Mutations in an antibody Fv modelled against a bacterial zinc ribbon domain-containing protein

The Fv covered a largely helical face of a bacterial zinc ribbon domain-containing protein, together with adjoining strand and cysteine-bearing loop residues. This surface mixed aromatic and methionine side chains with arginines, a lysine and several acids. No binding was measured, and every outcome was inferred from predicted structures.

Target sequence: MEGKVLCESCGMPIAGGKYCQYCVDEKGNLQTFEERFERMVQWVFGKEPSTPRAEVERRTRARMQTLPAWKEHPKLKAK

Starting Fv: VH: QVQLVQSGAEVKKPGASVKVSCKAFGYTFTYYDIHWVRQAPGQGLEWVGWIDPGTGYANYAQKFQGRVTMTRDTSISTAYMELSRLRSDDTAVYYCARAFDFTGILDIWGQGTMVTVSS VL: DIQMTQSPSSVSASVGDRVTIACRASESIKKYLNWYQQRPGKAPQLLIYAASNLQSGVPSRFSGSGSGTDFTLTINSLQPEDFATYYCQQGDSSRFTFGGGTKLEIK

In silico complex, binder last:
């Protein structure tokens, strides 16, 4: 799919709008932070089953901090 | 234009190895994972494994552990799959396909590479 | 790994017919089910992602539904170019698995 914009939640190229269909529910609402975070963590484990969970979580938070939908989320800005 | 272009057909003897290449065009190579899927003649699709081109980490289907290695060269936007100790039942078309991050969607596929293993 | 069971393994139909293909997962895969079309001698092509979303360029006669473990692909008013093999694939786990395929043949 060749897109003119990037999904603000995951970065996938899309034709328009704010989010791709993968990142929203049936009503068009963005998935929760917790749901997105856990899926991304499990995806990294699929590549790196031996990497400690704490490191996987840290890298996942860093990735989400690059995304417009997530970078200002309270759970990424907490100390 | 977004596409994956694979290396040409190979004929191998049992016990040999084969290395198939998959060159990406029209997109940022390190943004999409590369999956390898094979199809024996007249059969269905069988997942072989995947590689993250950004990190080089790869993971393989249990059936292929110990015989397959997936690598990439980011300077030429190319992924590789090497299968060793070939057997006649490894005869198949081998496809590469890309998936964006955690979506699990294989949206662009290479044309396939026929690997024939015969005595 | 998550097993995907596809039925029927083949179906014979005529141009203009409506066909439904089923796919069942061994455990819940939520909405993470994709459908591919493979014409003879060609690579598979994405038709539907996340159970019900048509890939760009796919005709509206194709539709998908389901969630959890039970999914369907429906083709309304079959056209000659639709005679191909169809595969479902789960993308819930990063270790992808495919259904066995459904070959759609001209009656």
């Amino acid at each position: 799919m060749e897109g003119k914009v990037l999904c603000e939640s995951c970065g996938m190229p899309i034709a328009g709008g704010k989010y791709c269909q993968y990142c929203v529910d049936e009503k068009g609402n963005l998935q929760t932070f917790e749901e997105r975070f856990e899926r991304m963590v499990q995806w990294v484990f699929g590549k790196e089953p031996s990497t400690p969970r704490a490191e996987v979580e840290r890298r996942t938070r860093a990735r989400m901090q690059t995304l417009p939908a997530w970078k200002e989320h309270p759970k990424l800005k907490a100390k | 234009q977004v596409q994956l272009v694979q290396s040409g057909a190979e004929v191998k003897k049992p016990g040999a190895s084969v290395k198939v290449s998959c060159k990406a065009f029209g997109y940022t190579f390190t943004y999409y994972d590369i999956h390898w899927v094979r199809q024996a003649p007249g059969q269905g699709l069988e997942w072989v494994g995947w590689i993250d081109p950004g990190t080089g980490y790869a993971n393989y289907a249990q059936k292929f552990q110990g015989r397959v290695t997936m690598t990439r060269d980011t300077s030429i936007s190319t992924a590789y799959m090497e299968l060793s100790r070939l057997r006649s039942d490894d005869t198949a078309v081998y496809y590469c396909a890309r998936a964006f991050d955690f979506t699990g969607i294989l949206d662009i596929w290479g044309q396939g590479t026929m690997v024939t293993v015969s005595s | 790994d998550i097993q995907m069971t596809q039925s029927p393994s083949s179906v014979s139909a005529s141009v203009g017919d409506r066909v439904t293909i089923a796919c069942r997962a061994s455990e819940s895969i939520k909405k993470y089910l994709n459908w591919y079309q493979q014409r003879p001698g060609k690579a598979p092509q994405l038709l539907i992602y996340a159970a019900s979303n048509l890939q760009s360029g796919v005709p509206s006669r194709f539709s998908g539904s389901g969630s959890g473990t039970d999914f369907t692909l429906t083709i309304n008013s079959l056209q000659p170019e639709d005679f191909a093999t169809y595969y479902c694939q789960q993308g819930d786990s990063s270790r992808f698995t495919f259904g066995g395929g459904t070959k759609l043949e001209i009656k």

Residues were numbered sequentially along each chain, not by an antibody scheme. Each mutant was made from, and compared with, the best design so far, called the reference.

1. Heavy-chain D to R at position 101 came out far behind in the prediction. In CDR-H3, the aspartate had formed a salt bridge with target R63 and a backbone hydrogen bond with target W43. The mutant could not be placed reliably, plausibly because an attraction became a repulsion.

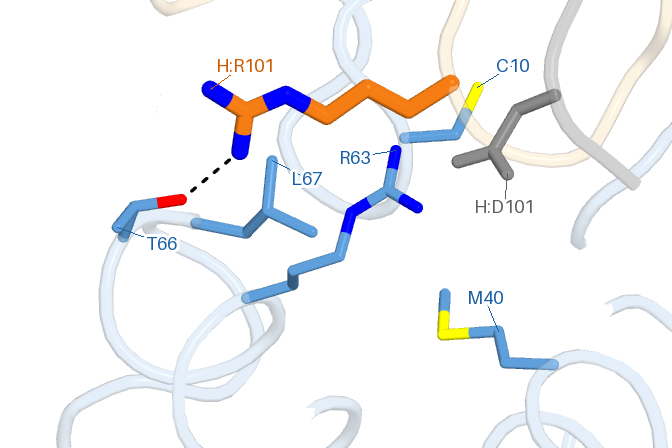
Heavy-chain D (gray) to R (orange) at position 101, with target M40, R63 and L67 in blue. Only one of the repeated predictions is pictured each time, with dashes for its possible hydrogen bonds; the text counts only contacts that most of the models share.

2. Heavy-chain Y to L at position 32 and F to D at 100, with light-chain S to G at 93 and F to L at 96, made the modelled interaction much weaker. Heavy-chain F100 had covered target C10, G11 and M12, and light-chain F96 had met target W43, while the other two were peripheral. No dependable complex emerged. Lost aromatic packing was a likely cause, but no mutation was isolated.

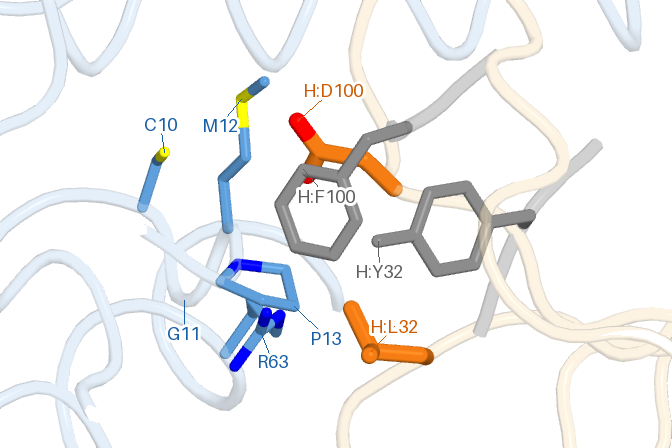
Heavy-chain F to D at position 100 and Y to L at 32, near target M12 and P13.

3. Light-chain S to T at position 94 left predicted binding about the same and was not kept. This CDR-L3 residue still lay against target W43 and now reached G46, so the extra methyl group appeared to fit without benefit.

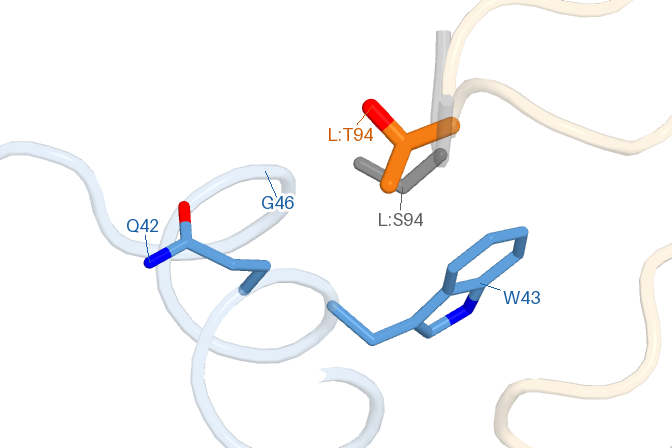
Light-chain S to T at position 94, with target Q42, W43 and G46.

4. With light-chain D to L at position 92, the Fv was predicted to bind worse. Leucine preserved the backbone hydrogen bond to target R39 but could not replace the salt bridge, suggesting that the charge helped here. Heavy-chain N59 also lost its hydrogen bond to target G46.

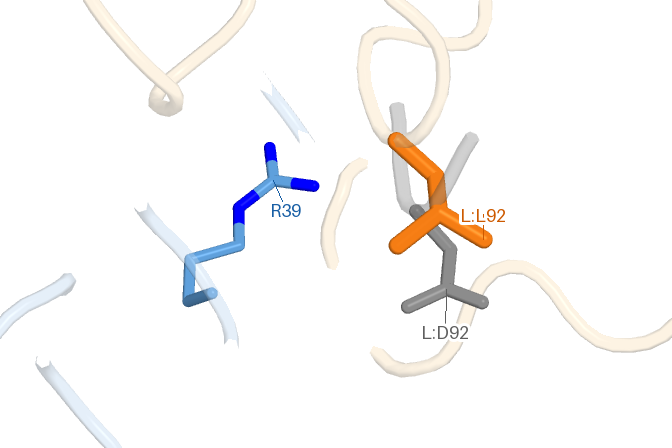
Light-chain D to L at position 92, beside target R39.

5. Heavy-chain Y to F at position 32, F to P at 102 and T to S at 103, with light-chain D to E at 92, fell far behind in the prediction. Heavy-chain F102 had nestled among target C10, Y22, R36, R39, M40 and W43, while heavy-chain T103 touched target Y22. Proline lacks an aromatic ring and constrains the backbone, which may explain why no reliable placement was found, although the other mutations could have contributed.

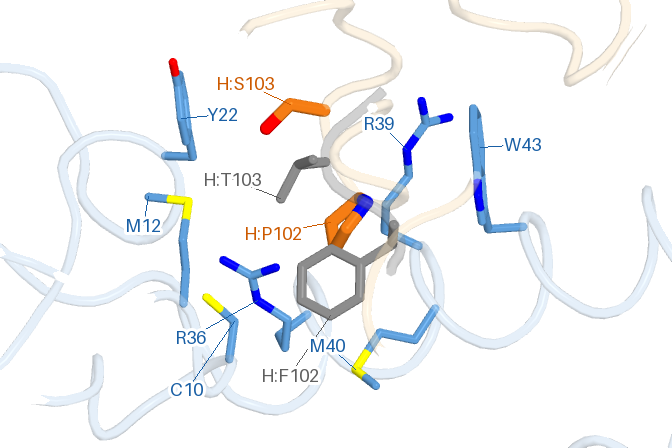
Heavy-chain F to P at position 102 and T to S at 103, among target Y22, R39 and W43.

6. Light-chain K to N at position 31 greatly weakened the modelled interaction. The CDR-L1 lysine had donated hydrogen bonds to the backbone of target Y22 and V24. Asparagine, shorter and neutral, may not have reached them, but the mutant complex was too uncertain to tell.

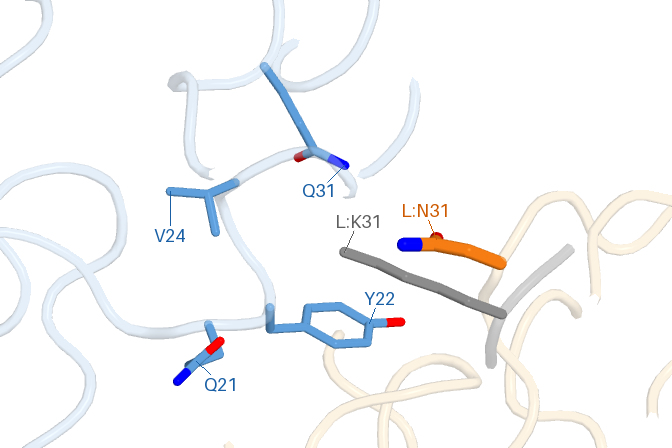
Light-chain K to N at position 31, near target Y22 and V24.

7. A mutant with heavy-chain Y to F at position 32, D to F at 33, F to I at 100 and F to Y at 102 was predicted to bind far worse. It removed an acidic partner of target K47 and reshaped both CDR-H3 side chains that had rested on target C10. No credible complex formed, and these effects could not be separated.

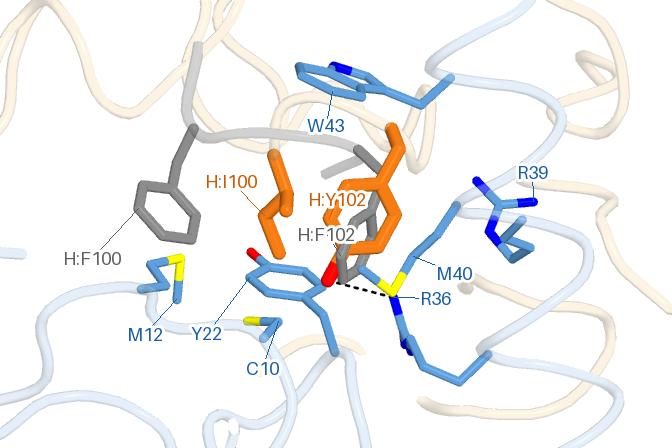
Heavy-chain F to Y at position 102 and F to I at 100, with target C10, M12 and W43.

8. Light-chain G to D at position 91 came out ahead in the prediction and became the reference. The backbone hydrogen bond to target R39 persisted, while the new side chain touched and hydrogen-bonded to target Y22, which also gained a bond from light-chain N34. Heavy-chain F102 traded target C10 and R36 for R63, and heavy-chain D101 lost its bond to target W43. Fuller engagement of the target tyrosine probably outweighed the losses.

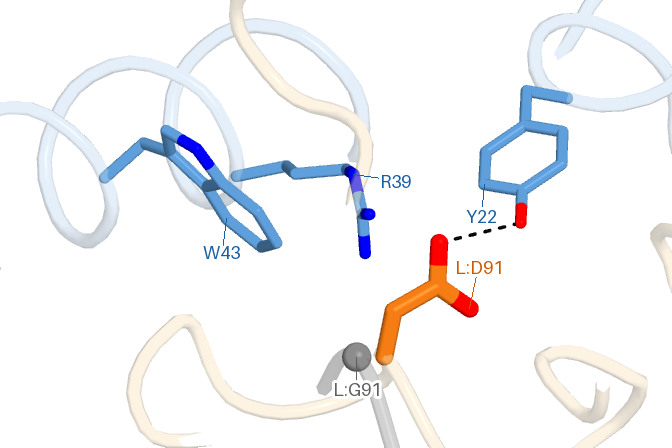
Light-chain G to D at position 91, with target Y22, R39 and W43.

9. Heavy-chain Y to W at position 57 and F to L at 100, with light-chain Y to F at 49 and D to G at 91, gave much poorer predicted binding. The reversion removed the new side-chain contacts with target Y22, and leucine replaced a ring spanning target C10 to P13. Glycine had supported a well-defined starting complex, so the lack of one here probably involved the other mutations.

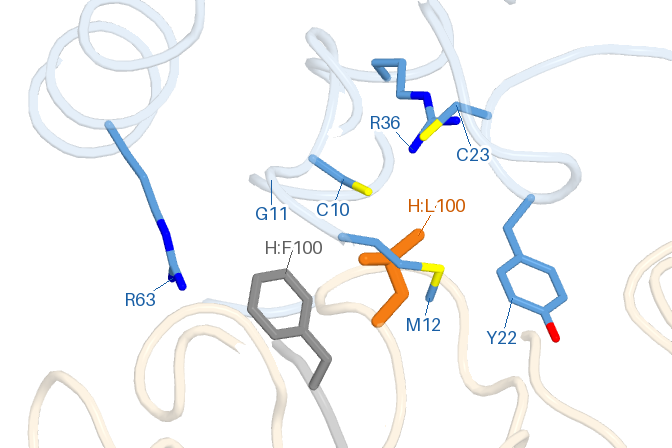
Heavy-chain F to L at position 100, near target C10, G11 and M12.

10. Heavy-chain N to H at position 59 and F to Y at 100, with light-chain Y to L at 49 and D to S at 91, finished about level in the prediction and were not retained. Heavy-chain Y100 kept the ring's packing and added hydrogen bonds to target C10, G11 and R63. Light-chain S91 preserved the aspartate's contacts, and light-chain L49 touched target Q21 and Y22. Heavy-chain H59 met target P49 but lost the bond to G46, so gains and losses may have cancelled.

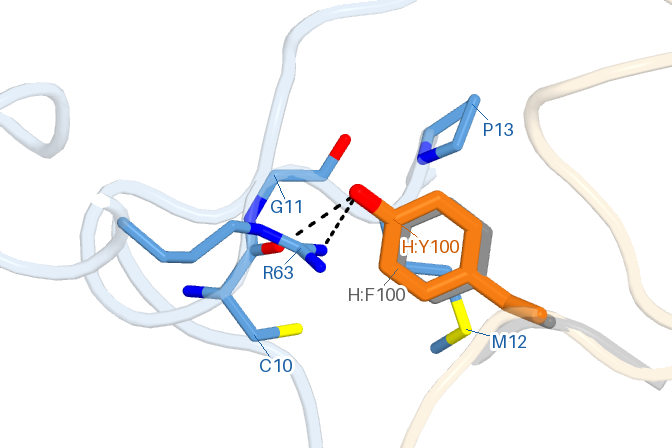
Heavy-chain F to Y at position 100, with target C10, G11 and R63.

11. After heavy-chain I replaced the aspartate, D to I at position 101, the modelled interaction became far weaker. In the reference, the carboxylate had paired with both target K47 and R63. Nonpolar isoleucine could pair with neither, a plausible reason that the mutant had no trustworthy placement.

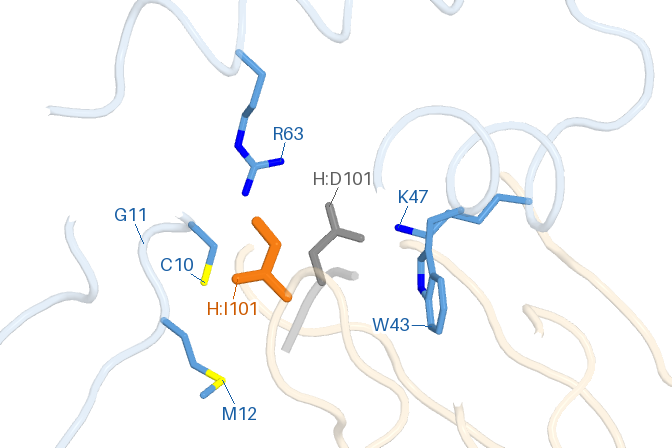
Heavy-chain D to I at position 101, overlaid on the reference complex near target K47 and R63.

12. Heavy-chain Y to K at position 57 was predicted to bind better and was carried forward. Like the tyrosine, this CDR-H2 lysine lay against target E48, and light-chain S94 gained a backbone hydrogen bond to target Q42. A positive charge beside glutamate may have helped, although no salt bridge appeared in this model.

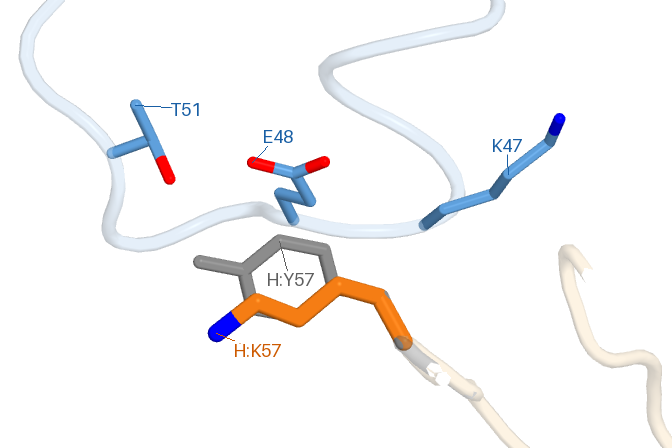
Heavy-chain Y to K at position 57, beside target K47 and E48.

13. Heavy-chain D to R at position 101, made in the updated reference, came out behind in the prediction. The Fv shifted, bringing the arginine onto target M12 and heavy-chain Y31 and Y32 onto the same strand. That packing apparently did not repay the aspartate's lost salt bridges to target K47 and R63, or the broken pairing of heavy-chain D52 with target K47.

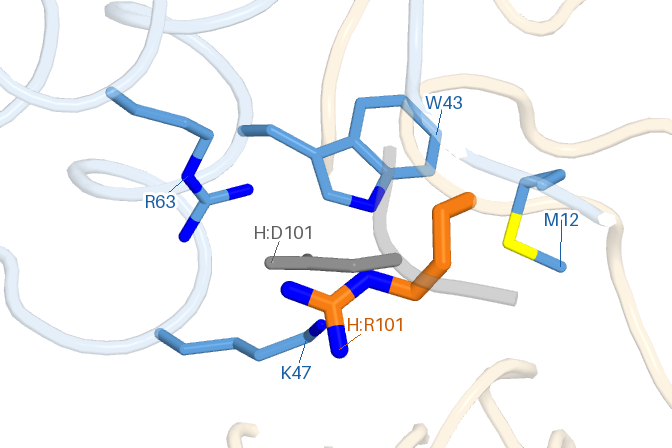
Heavy-chain D to R at position 101, with target M12, K47 and R63.

14. Light-chain S to T at position 94 again made no clear difference to predicted binding, and serine stayed. Threonine touched target Q42, W43 and G46 but gave up the backbone hydrogen bond to Q42, seemingly an even exchange.

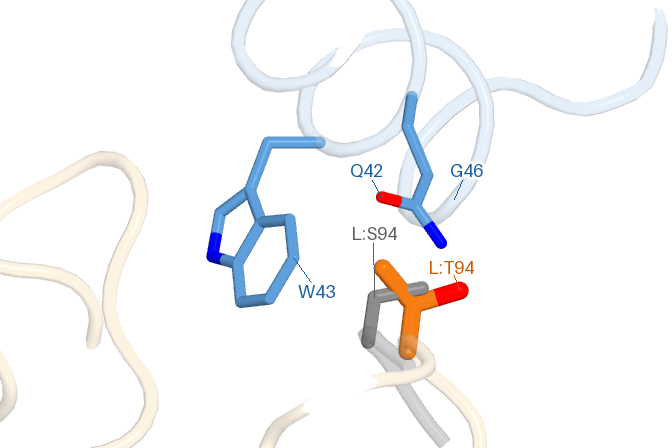
Light-chain S to T at position 94, near target Q42, W43 and G46.

15. Light-chain Q to K at position 55 left the modelled interaction essentially unchanged and was not adopted. The CDR-L2 glutamine had only grazed target M1, and lysine found no lasting partner, as might be expected at the rim of the interface.

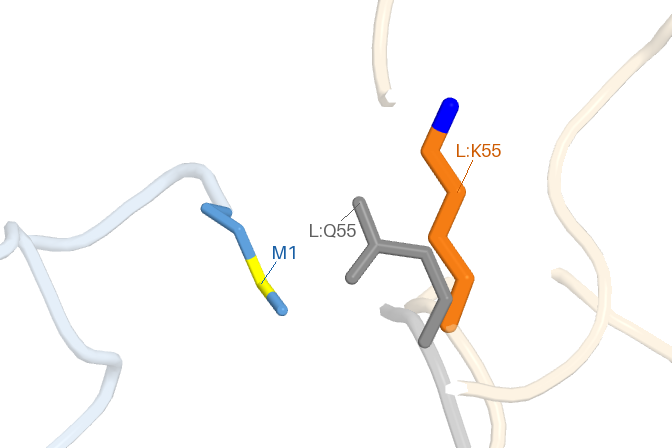
Light-chain Q to K at position 55, with target M1.

16. With heavy-chain D to R at position 33, predicted binding was far worse. The CDR-H1 aspartate had formed a salt bridge with target K47. A bulky cation probably repelled or crowded that lysine, although no reliable structure was obtained.

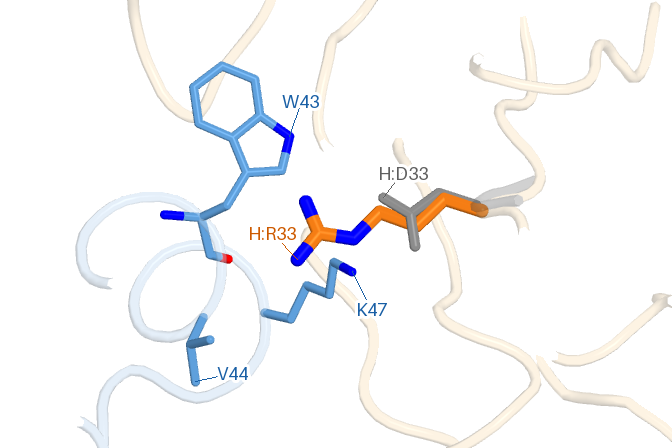
Heavy-chain D to R at position 33, overlaid on the reference complex near target W43 and K47.

17. Heavy-chain T to D at position 55, D to R at 101 and I to V at 105, with light-chain N to R at 53, strengthened the modelled interaction and gave a new reference. As the Fv shifted, heavy-chain D55 paired with target K47 despite the nearby E48, and heavy-chain D33 left that lysine to hydrogen-bond with target W43. Light-chain R53 bonded to the backbone of target V24 and lay against E26, replacing a contact with Q21. Heavy-chain V105 stayed on target Y22, while heavy-chain R101 rested on target M12 and W43, close to the like-charged R63. Because that mutation had been unfavorable alone, its companions presumably compensated, but their shares were unresolved.

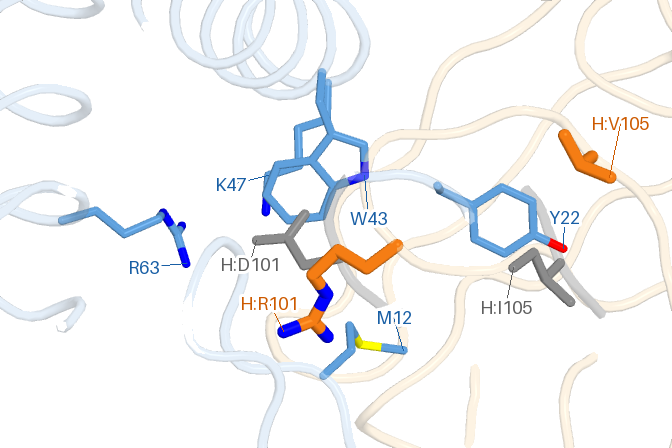
Heavy-chain D to R at position 101 and I to V at 105, with target M12, Y22 and W43.

Mutant 17 was the best design overall and was predicted to bind far better than the start. It carried heavy-chain D55, K57, R101 and V105 and light-chain R53 and D91. In its model, heavy-chain K57 formed a salt bridge with target E48, as did light-chain D91 with target R39.

Final Fv: VH: QVQLVQSGAEVKKPGASVKVSCKAFGYTFTYYDIHWVRQAPGQGLEWVGWIDPGDGKANYAQKFQGRVTMTRDTSISTAYMELSRLRSDDTAVYYCARAFRFTGVLDIWGQGTMVTVSS VL: DIQMTQSPSSVSASVGDRVTIACRASESIKKYLNWYQQRPGKAPQLLIYAASRLQSGVPSRFSGSGSGTDFTLTINSLQPEDFATYYCQQDDSSRFTFGGGTKLEIK

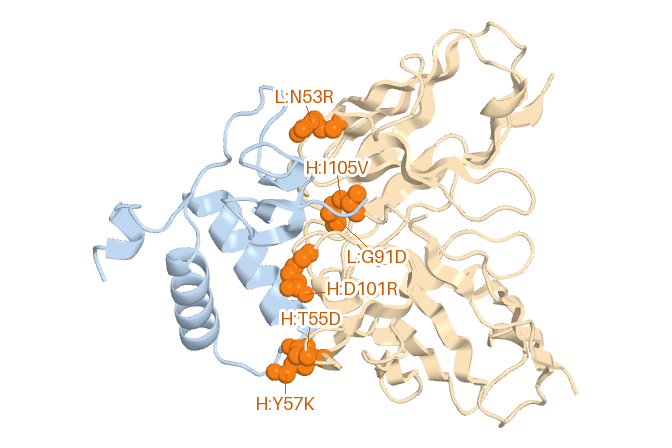
The final complex, with the target pale blue, the Fv pale orange and mutated side chains as orange spheres.

The predictions favored a nonpolar center ringed by complementary charges. Aromatic heavy-chain residues 50, 100 and 102 together covered target C10, M12, M40 and W43, while heavy-chain T103 and V105 lay on target Y22. Around them, the models favored acids at heavy-chain 33, 52 and 55 near target W43 and K47, lysine at heavy-chain 57 facing target E48, and acidic or small polar side chains in CDR-L3, notably at light-chain 91, near target Y22 and R39.

The changes to avoid were arginine at heavy-chain 33 and, at least in the starting Fv, asparagine at light-chain 31 or leucine at light-chain 92. Loss of the aromatic ring at heavy-chain 100 or 102 also fared badly in the predictions, though it was tested only in combinations. At heavy-chain 101, aspartate was favored over either single replacement, and arginine came out ahead only with accompanying mutations in a shifted complex.